Interviewer: The target is a WXG100 family type VII secretion target from Butyrivibrio: MGYSDGTISAQTEEVSSTGSQLSTFAENLQGYIDTAKSVVDTIVEDTEGAAKTTLDETFYDLYNDLAKYVTDLETLGSNVQTSASNMEMIDSTASGALTYQ

The starting design is an antibody Fv: VH: EVQLQESGPSLVKPSQTLSLTCSVTGDSISNKIWSWIRKFPGNKLEYMGYIDIEGRTYYHPSLKSRISITRDTSKNQHYLQLSSVTTEDTATYYCANGSLSYWGEGTLVTVSA VL: DIVLTQSPATLSVTPGDSVSLSCRASQSVYNLLHWYQQKSHESPRLLIKYASTLVSGIPSRFSGSGSGTDFTLSINSVETEDFGMYFCQQSRTTRKTFGGGTKLEIK

Structure prediction before any mutation:
């Protein structure tokens, strides 16, 4: 017994939903790290001397890493949704070929 | 998908207060920073300010105390008020998220007698 | 304020040409420099974030490079839908600033 069309369709819906959830999580995470940045920027603005530069650069390193993770999550969410679309296209093509036989 | 839409009057008289609403759909505004930006004739973009998740605001110094950004999380909206407007405030006004990755469609506001 | 200077102000090209747009910051913005496209009567669209990260859904013919003060947006083989305004924007400081823009137009 090979694949049933119902089983493939259920898997593609679950995969697509997971991709959307990852994208939403990335957007929320971006919001949180931007909030943290706004707080740190305020502190840096009120800081003088070498401490200002050290604080700014230290936070920039952390912010850059977090922003990269957000980007990676956005890419993963998009790739997961593309995979779900490709699975649906393959299933639809197979059904169409049988119909035209 | 997050969508933002500006609404408000397109014509405001000098010395009046410009009031705009940004309606957000597809996400909650509660845990994000929301920004206002304007584009003057001649393609100059100006970042006006933001409201953060705690309700704290940052304003562009050139807008001094004329600007107010507020929000209503129950309506999923945030607002811009700019008092004592002059013709130099004529611009297309945009709302956006904190990272400026999602923008509204923009609304042209003309300040004219 | 961090001033962003874009050059050239206008760039006239034929579809199929490859182009580079420049943005220079008055002081270091690390990699916190972002590129936007704005077509007539549309809102700005984010293309590249953090100097070189292509935004999901943006064609791969767009790329960004640079760090510190000198940044470049490249379009490999310009298509007819690419004509419009291009802006750089820095987010190193709370007072975010934009460049004056480069107009990409058909020759």
């Amino acid at each position: 017994m090979g694949y049933s069309d119902g089983t493939i369709s259920a898997q593609t819906e679950e995969v697509s939903s997971t991709g959307s959830q990852l994208s939403t999580f990335a957007e929320n995470l971006q919001g949180y790290i931007d909030t943290a940045k706004s707080v740190v920027d305020t502190i840096v603005e009120d800081t003088e001397g070498a401490a200002k530069t050290t604080l700014d650069e230290t936070f920039y390193d952390l912010y850059n890493d977090l922003a990269k993770y957000v980007t990676d999550l956005e890419t993963l969410g998009s790739n997961v949704q593309t995979s779900a679309s490709n699975m649906e296209m393959i299933d639809s093509t197979a059904s169409g070929a049988l119909t035209y036989q | 998908e997050v969508q933002l839409q500006e609404s408000g009057p397109s014509l405001v008289k000098p010395s009046q207060t410009l009031s705009l609403t940004c309606s957000v759909t597809g996400d909650s505004i509660s845990n994000k920073i929301w920004s206002w930006i304007r584009k003057f004739p001649g393609n100059k973009l100006e970042y006006m300010g933001y409201i953060d998740i705690e309700g704290r605001t940052y304003y562009h110094p050139s807008l001094k105390s004329r600007i107010s950004i507020t929000r209503d999380t129950s309506k999923n909206q945030h607002y811009l008020q700019l008092s004592s407007v002059t013709t130099e405030d004529t611009a297309t006004y945009y709302c956006a998220n904190g990272s400026l990755s999602y923008w509204g469609e923009g609304t042209l506001v003309t300040v004219s007698a | 304020d961090i001033v962003l200077t874009q050059s050239p102000a206008t760039l006239s090209v034929t579809p199929g040409d490859s182009v580079s747009l420049s943005c220079r910051a008055s002081q270091s913005v690390y990699n916190l420099l972002h590129w936007y496209q704005q077509k007539s009567h549309e809102s700005p669209r984010l293309l590249i974030k953090y100097a070189s990260t292509l935004v999901s859904g943006i064609p791969s013919r767009f790329s960004g490079s640079g760090s510190g003060t000198d940044f470049t947006l490249s379009i490999n083989s310009v298509e007819t839908e690419d004509f419009g305004m291009y802006f750089c924007q820095q987010s190193r400081t709370t007072r975010k600033t934009f460049g004056g823009g480069t107009k990409l137009e058909i020759k």

How does it sit?

Designer: Against the target's helices. Numbering sequentially along each chain, the heavy-chain loops cover target E27 to T35, while light-chain residues reach Q30, K37 and the stretch from D56 to E74. All structures and binding outcomes here are computed, and none is measured.

Interviewer: Light-chain N31 hydrogen-bonds to target Y60 and N64. Does the N31L variant show enhanced affinity over the start?

Designer: No, predicted affinity is greatly diminished, and no reliable pose emerges. Leucine's side chain cannot hydrogen-bond, which probably explains it.

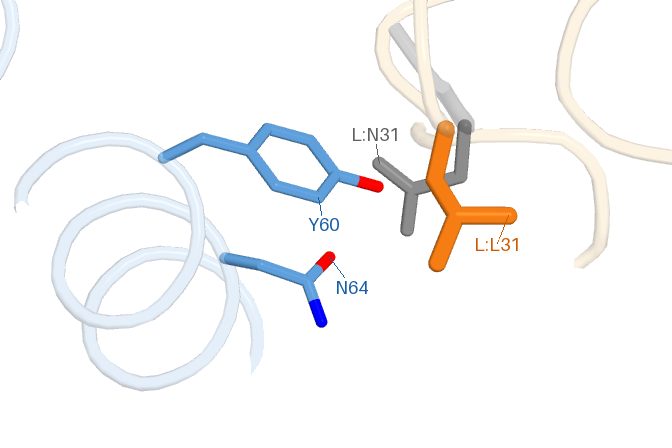
Light-chain N31L, with the old side chain gray, the new one orange, and target Y60 and N64 blue. These views use one predicted model apiece and draw its polar contacts as dashes; the text follows the consensus of the predictions, so the two can differ.

Interviewer: Heavy-chain N31 grazes target Y32. What would you anticipate from N31I?

Designer: A predicted improvement. Isoleucine rests against target N28, probably turning a marginal contact into useful packing. This becomes the working design.

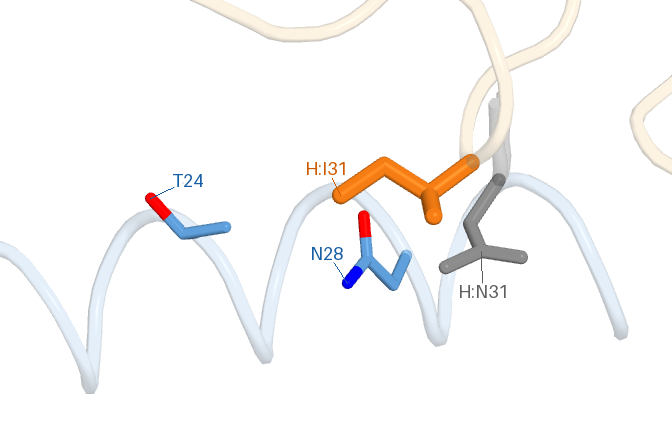
Heavy-chain N31I near target T24 and N28, with the old binder laid onto the new pose.

Interviewer: Light-chain N31 bonds to target Y60 and N64, and light-chain Y50 lies against A67. Would N31Y with Y50R improve our hit?

Designer: No, a large predicted setback, with no dependable placement. Losing the asparagine may hurt again, but the swaps cannot be judged separately.

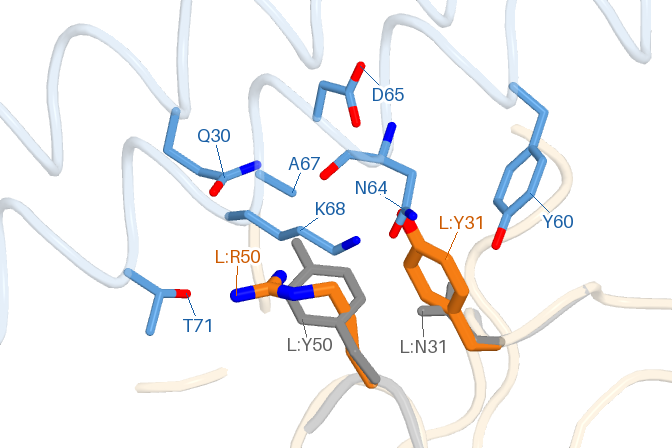
Light-chain N31Y and Y50R laid onto the earlier pose, near target Y60, N64 and A67.

Interviewer: Heavy-chain I33 sits against target D34. Does the I33F variant bind more tightly than the working design?

Designer: No, modelled binding is far weaker and the pose uncertain. With these neighbouring residues, the larger ring may lack room.

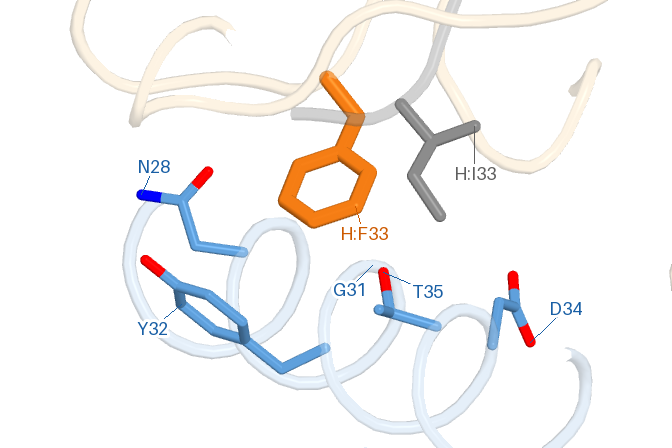
Heavy-chain I33F near target G31, Y32 and D34.

Interviewer: Light-chain T53 skims target T71, while light-chain R92 has a backbone hydrogen bond to K37 and a salt bridge to D56. How would you describe the impact of T53K with R92Y?

Designer: Strongly negative, most likely, and the predicted complex is unreliable. Tyrosine cannot keep the salt bridge, a plausible cause, though T53K may contribute.

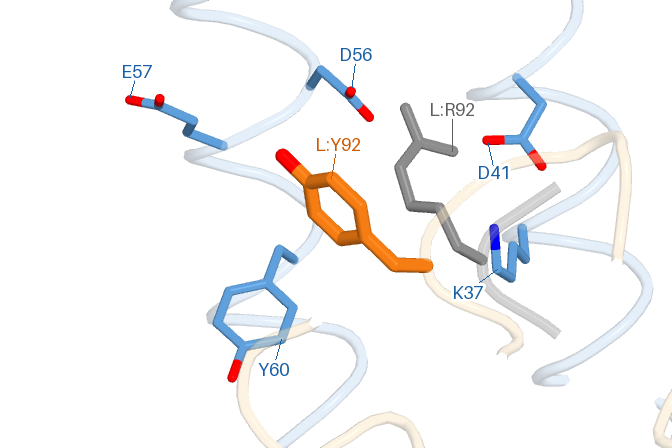
Light-chain R92Y near target K37, D41 and D56.

Interviewer: Heavy-chain I53 leans on target Y32, and light-chain T93 just reaches K37 and D41. Does I53K with T93H enhance affinity?

Designer: No, computed affinity is sharply diminished, with no trustworthy pose. Placing a charge at a hydrophobic contact could be costly, but neither swap is isolated.

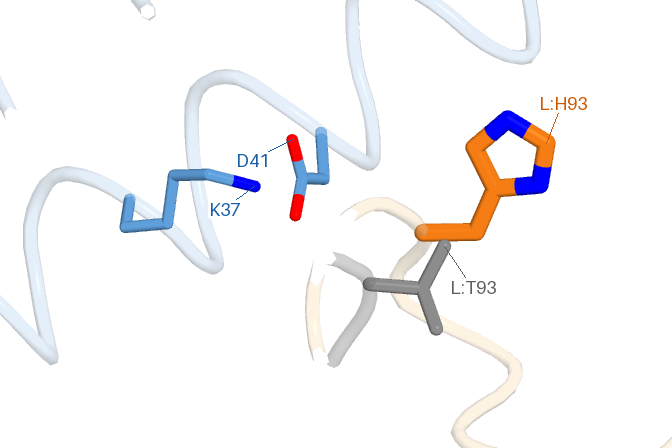
Light-chain T93H near target K37 and D41.

Interviewer: Heavy-chain I33 and I53 meet target D34 and Y32, respectively. What would you expect from I33W with I53K?

Designer: A steep predicted decline, with the arrangement unresolved. Tryptophan's bulk, lysine's charge or both may be responsible.

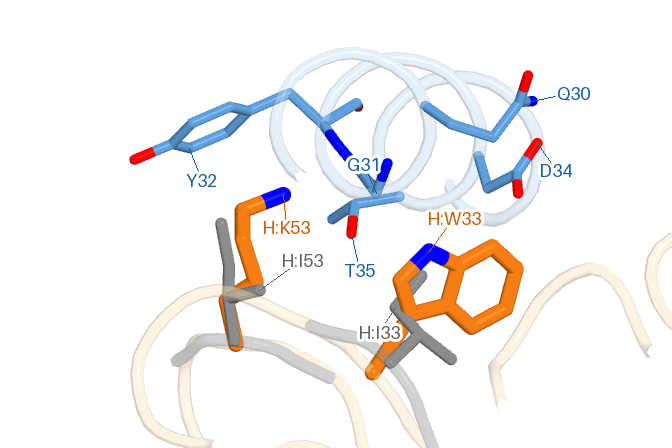
Heavy-chain I33W and I53K laid onto the earlier pose, near target Y32 and D34.

Interviewer: Light-chain Y30 hydrogen-bonds to target D56 and rests on Y60. Light-chain K49 touches T71 and pairs with E74. Would Y30M with K49Y be an improvement?

Designer: No, a major predicted setback, without a credible pose. Both side chains that engage these acidic residues are replaced, which probably matters.

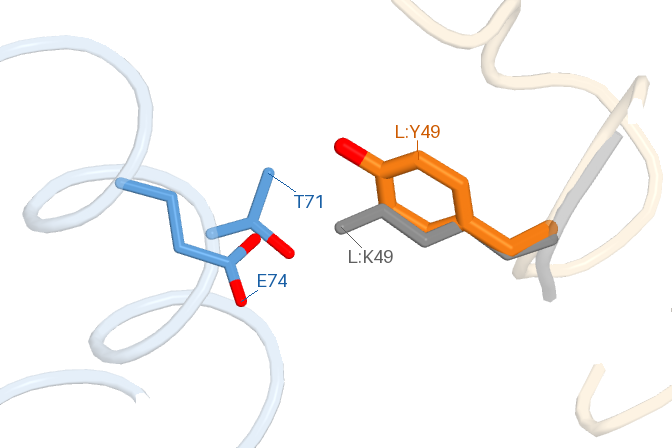
Light-chain K49Y laid onto the earlier pose, near target T71 and E74.

Interviewer: Light-chain L32 nestles against target Y60 and Y63, while light-chain T94 brushes D41. Does the variant with L32P and T94K bind more tightly?

Designer: No, predicted binding is much weaker, and its placement is unclear. Proline may distort the loop and sacrifice leucine's packing, though T94K could share the blame.

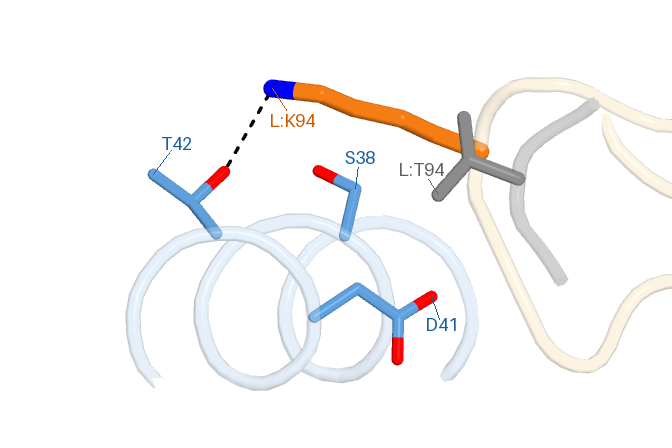
Light-chain T94K near target S38, D41 and T42.

Interviewer: Heavy-chain I31 contacts target N28, and light-chain Y50 contacts A67. What is the impact of I31H with Y50N?

Designer: Very negative, most likely, as the prediction offers no convincing complex. Both swaps put more polar side chains at packing positions, so either could hurt.

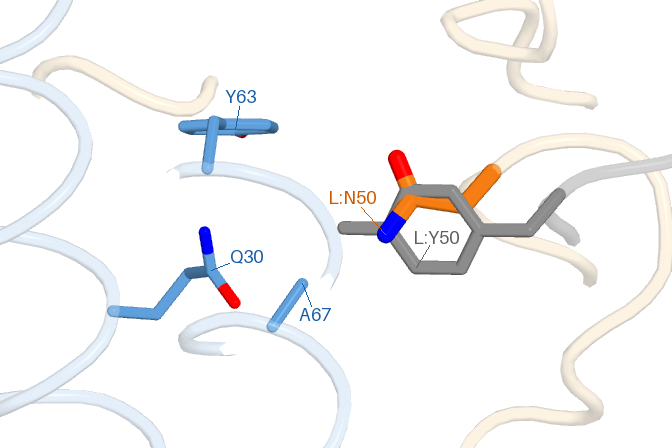
Light-chain Y50N near target Q30, Y63 and A67.

Interviewer: Heavy-chain K32 forms a salt bridge with target E27, while heavy-chain G98 has no consistent contact. Does K32I with G98N enhance affinity?

Designer: Yes, predicted affinity is enhanced, and both swaps join the working design. I32 lies against target N28 and Y32, its backbone bonding to N28, and N98 hydrogen-bonds to target D34. Heavy-chain S30 gains a backbone bond to N28 and heavy-chain N97 meets E27, while heavy-chain I33 leaves D34. Together, the gains apparently outweigh the lost salt bridge.

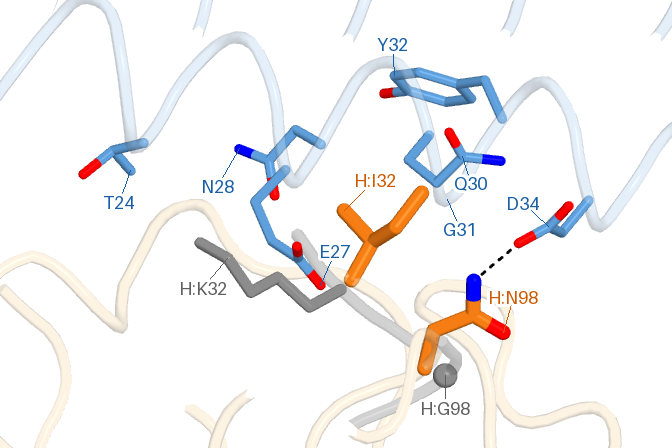
Heavy-chain K32I and G98N near target E27, N28, Y32 and D34.

Interviewer: Heavy-chain I33 now rests on target G31, and light-chain S52 makes no lasting contact. What would you anticipate from I33F with S52D?

Designer: Essentially no predicted change, so the working design stays. F33 also rests on G31, and D52 remains unengaged. The altered neighbourhood seems to accommodate the ring now.

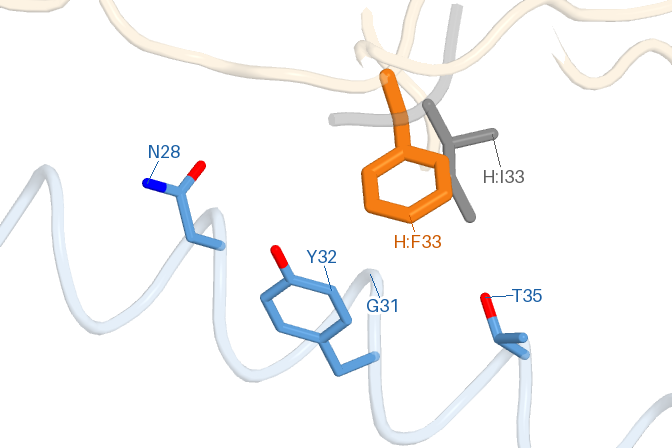
Heavy-chain I33F near target N28, G31 and Y32.

Interviewer: Heavy-chain N97 hydrogen-bonds to target E27. Light-chain Y30 bonds to D56 and lies against D56 and Y60. Would N97K with Y30L improve our hit?

Designer: No, a severe predicted setback. K97 gains a salt bridge to E27, but L30 keeps only Y60 and the pose shifts. Heavy-chain S30 and I32 lose their backbone bonds to target N28, and heavy-chain D27 approaches the similarly charged E27. Those costs probably exceed the gain.

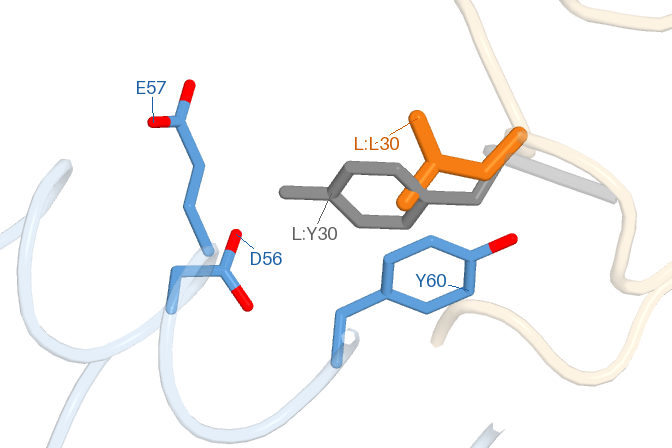
Light-chain Y30L near target D56, E57 and Y60.

Interviewer: Heavy-chain R56 and S101 only graze target T35 and E27, respectively. Does the variant with R56L and S101R bind more tightly?

Designer: No, modelled binding is essentially unchanged, and neither swap is kept. L56 finds no regular partner. R101 lies against E27 and forms a salt bridge with target E74, but heavy-chain N97 loses its packing against E27, perhaps cancelling the benefit.

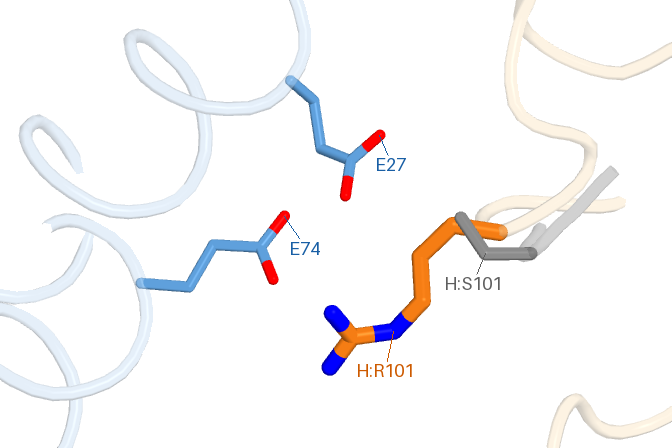
Heavy-chain S101R near target E27 and E74.

Interviewer: Heavy-chain N97 bonds to target E27, and light-chain L32 touches Y60 and Y63. How would you describe the impact of N97D with L32F?

Designer: Strongly negative, most likely, with no secure pose predicted. Aspartate may repel E27, and phenylalanine may crowd the tyrosines.

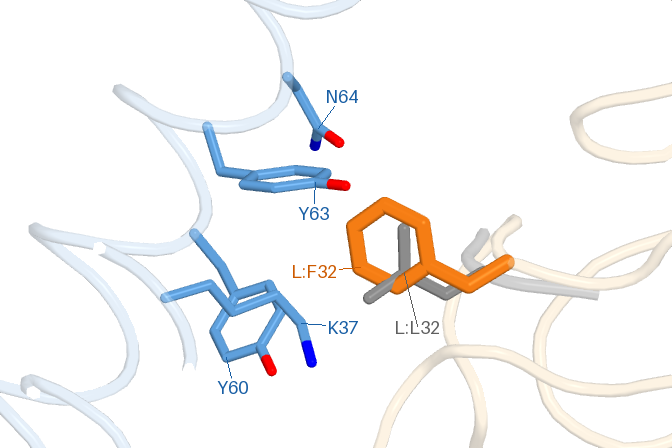
Light-chain L32F near target Y60 and Y63.

Interviewer: Heavy-chain I33 touches target G31, while heavy-chain I53 now lacks a stable contact. Does I33F with I53P enhance affinity?

Designer: Yes, computed affinity is enhanced, and both are kept. F33 spans target N28, G31 and Y32, P53 meets Y32, and heavy-chain N98 gains contact with G31. Since I33F brings no gain in the earlier variants, proline may help the ring settle, though I53P never appears alone.

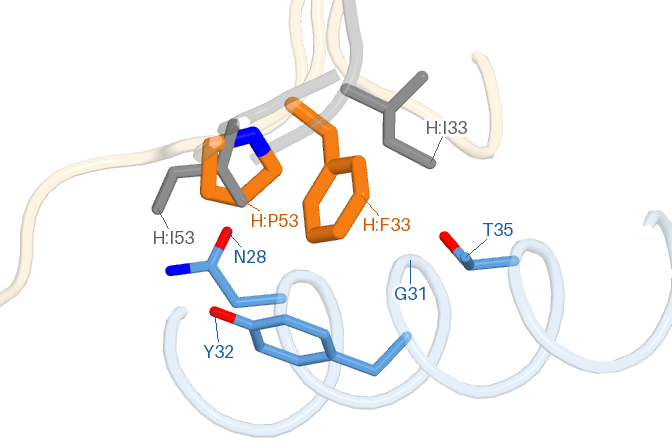
Heavy-chain I33F and I53P near target N28, G31 and Y32.

Interviewer: Which design is best overall?

Designer: The one carrying heavy-chain N31I, K32I, I33F, I53P and G98N: VH: EVQLQESGPSLVKPSQTLSLTCSVTGDSISIIFWSWIRKFPGNKLEYMGYIDPEGRTYYHPSLKSRISITRDTSKNQHYLQLSSVTTEDTATYYCANNSLSYWGEGTLVTVSA VL: DIVLTQSPATLSVTPGDSVSLSCRASQSVYNLLHWYQQKSHESPRLLIKYASTLVSGIPSRFSGSGSGTDFTLSINSVETEDFGMYFCQQSRTTRKTFGGGTKLEIK

It is predicted to bind far better than the start, with moderate confidence in its interface.

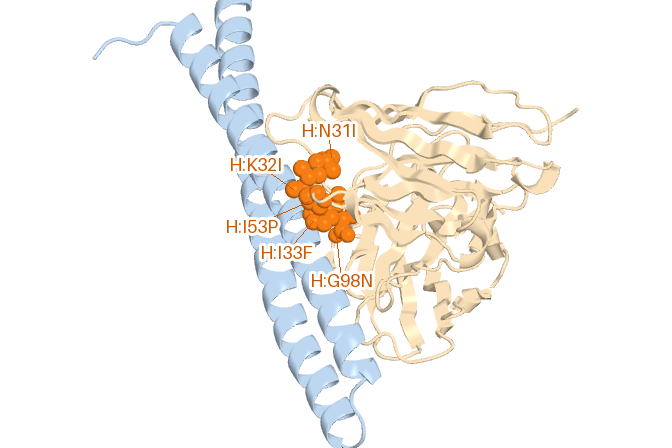
The whole final complex, with the target pale blue, the binder pale orange and side chains that differ from the start as orange spheres.

Interviewer: What does this target want from a binder?

Designer: The predictions favor hydrophobic packing around target N28, G31 and Y32, carried by heavy-chain I32, F33 and P53, with isoleucine also preferred at heavy-chain position 31. They favor backbone bonds from heavy-chain S30 and I32 to N28, and neutral hydrogen-bond donors at heavy-chain positions 97 and 98, facing E27 and D34.

They also favor keeping the light-chain contacts, though most of that evidence comes from paired swaps. That means tyrosines at 30 and 50 against target Y60 and A67, asparagine at 31 for N64, leucine at 32 against Y60 and Y63, and positive charges at 49 for E74 and at 92 for D41 and D56.

They disfavor giving up those polar contacts, gaining a salt bridge at the expense of hydrogen bonds, and enlarging heavy-chain position 33 before its surroundings can accept a ring.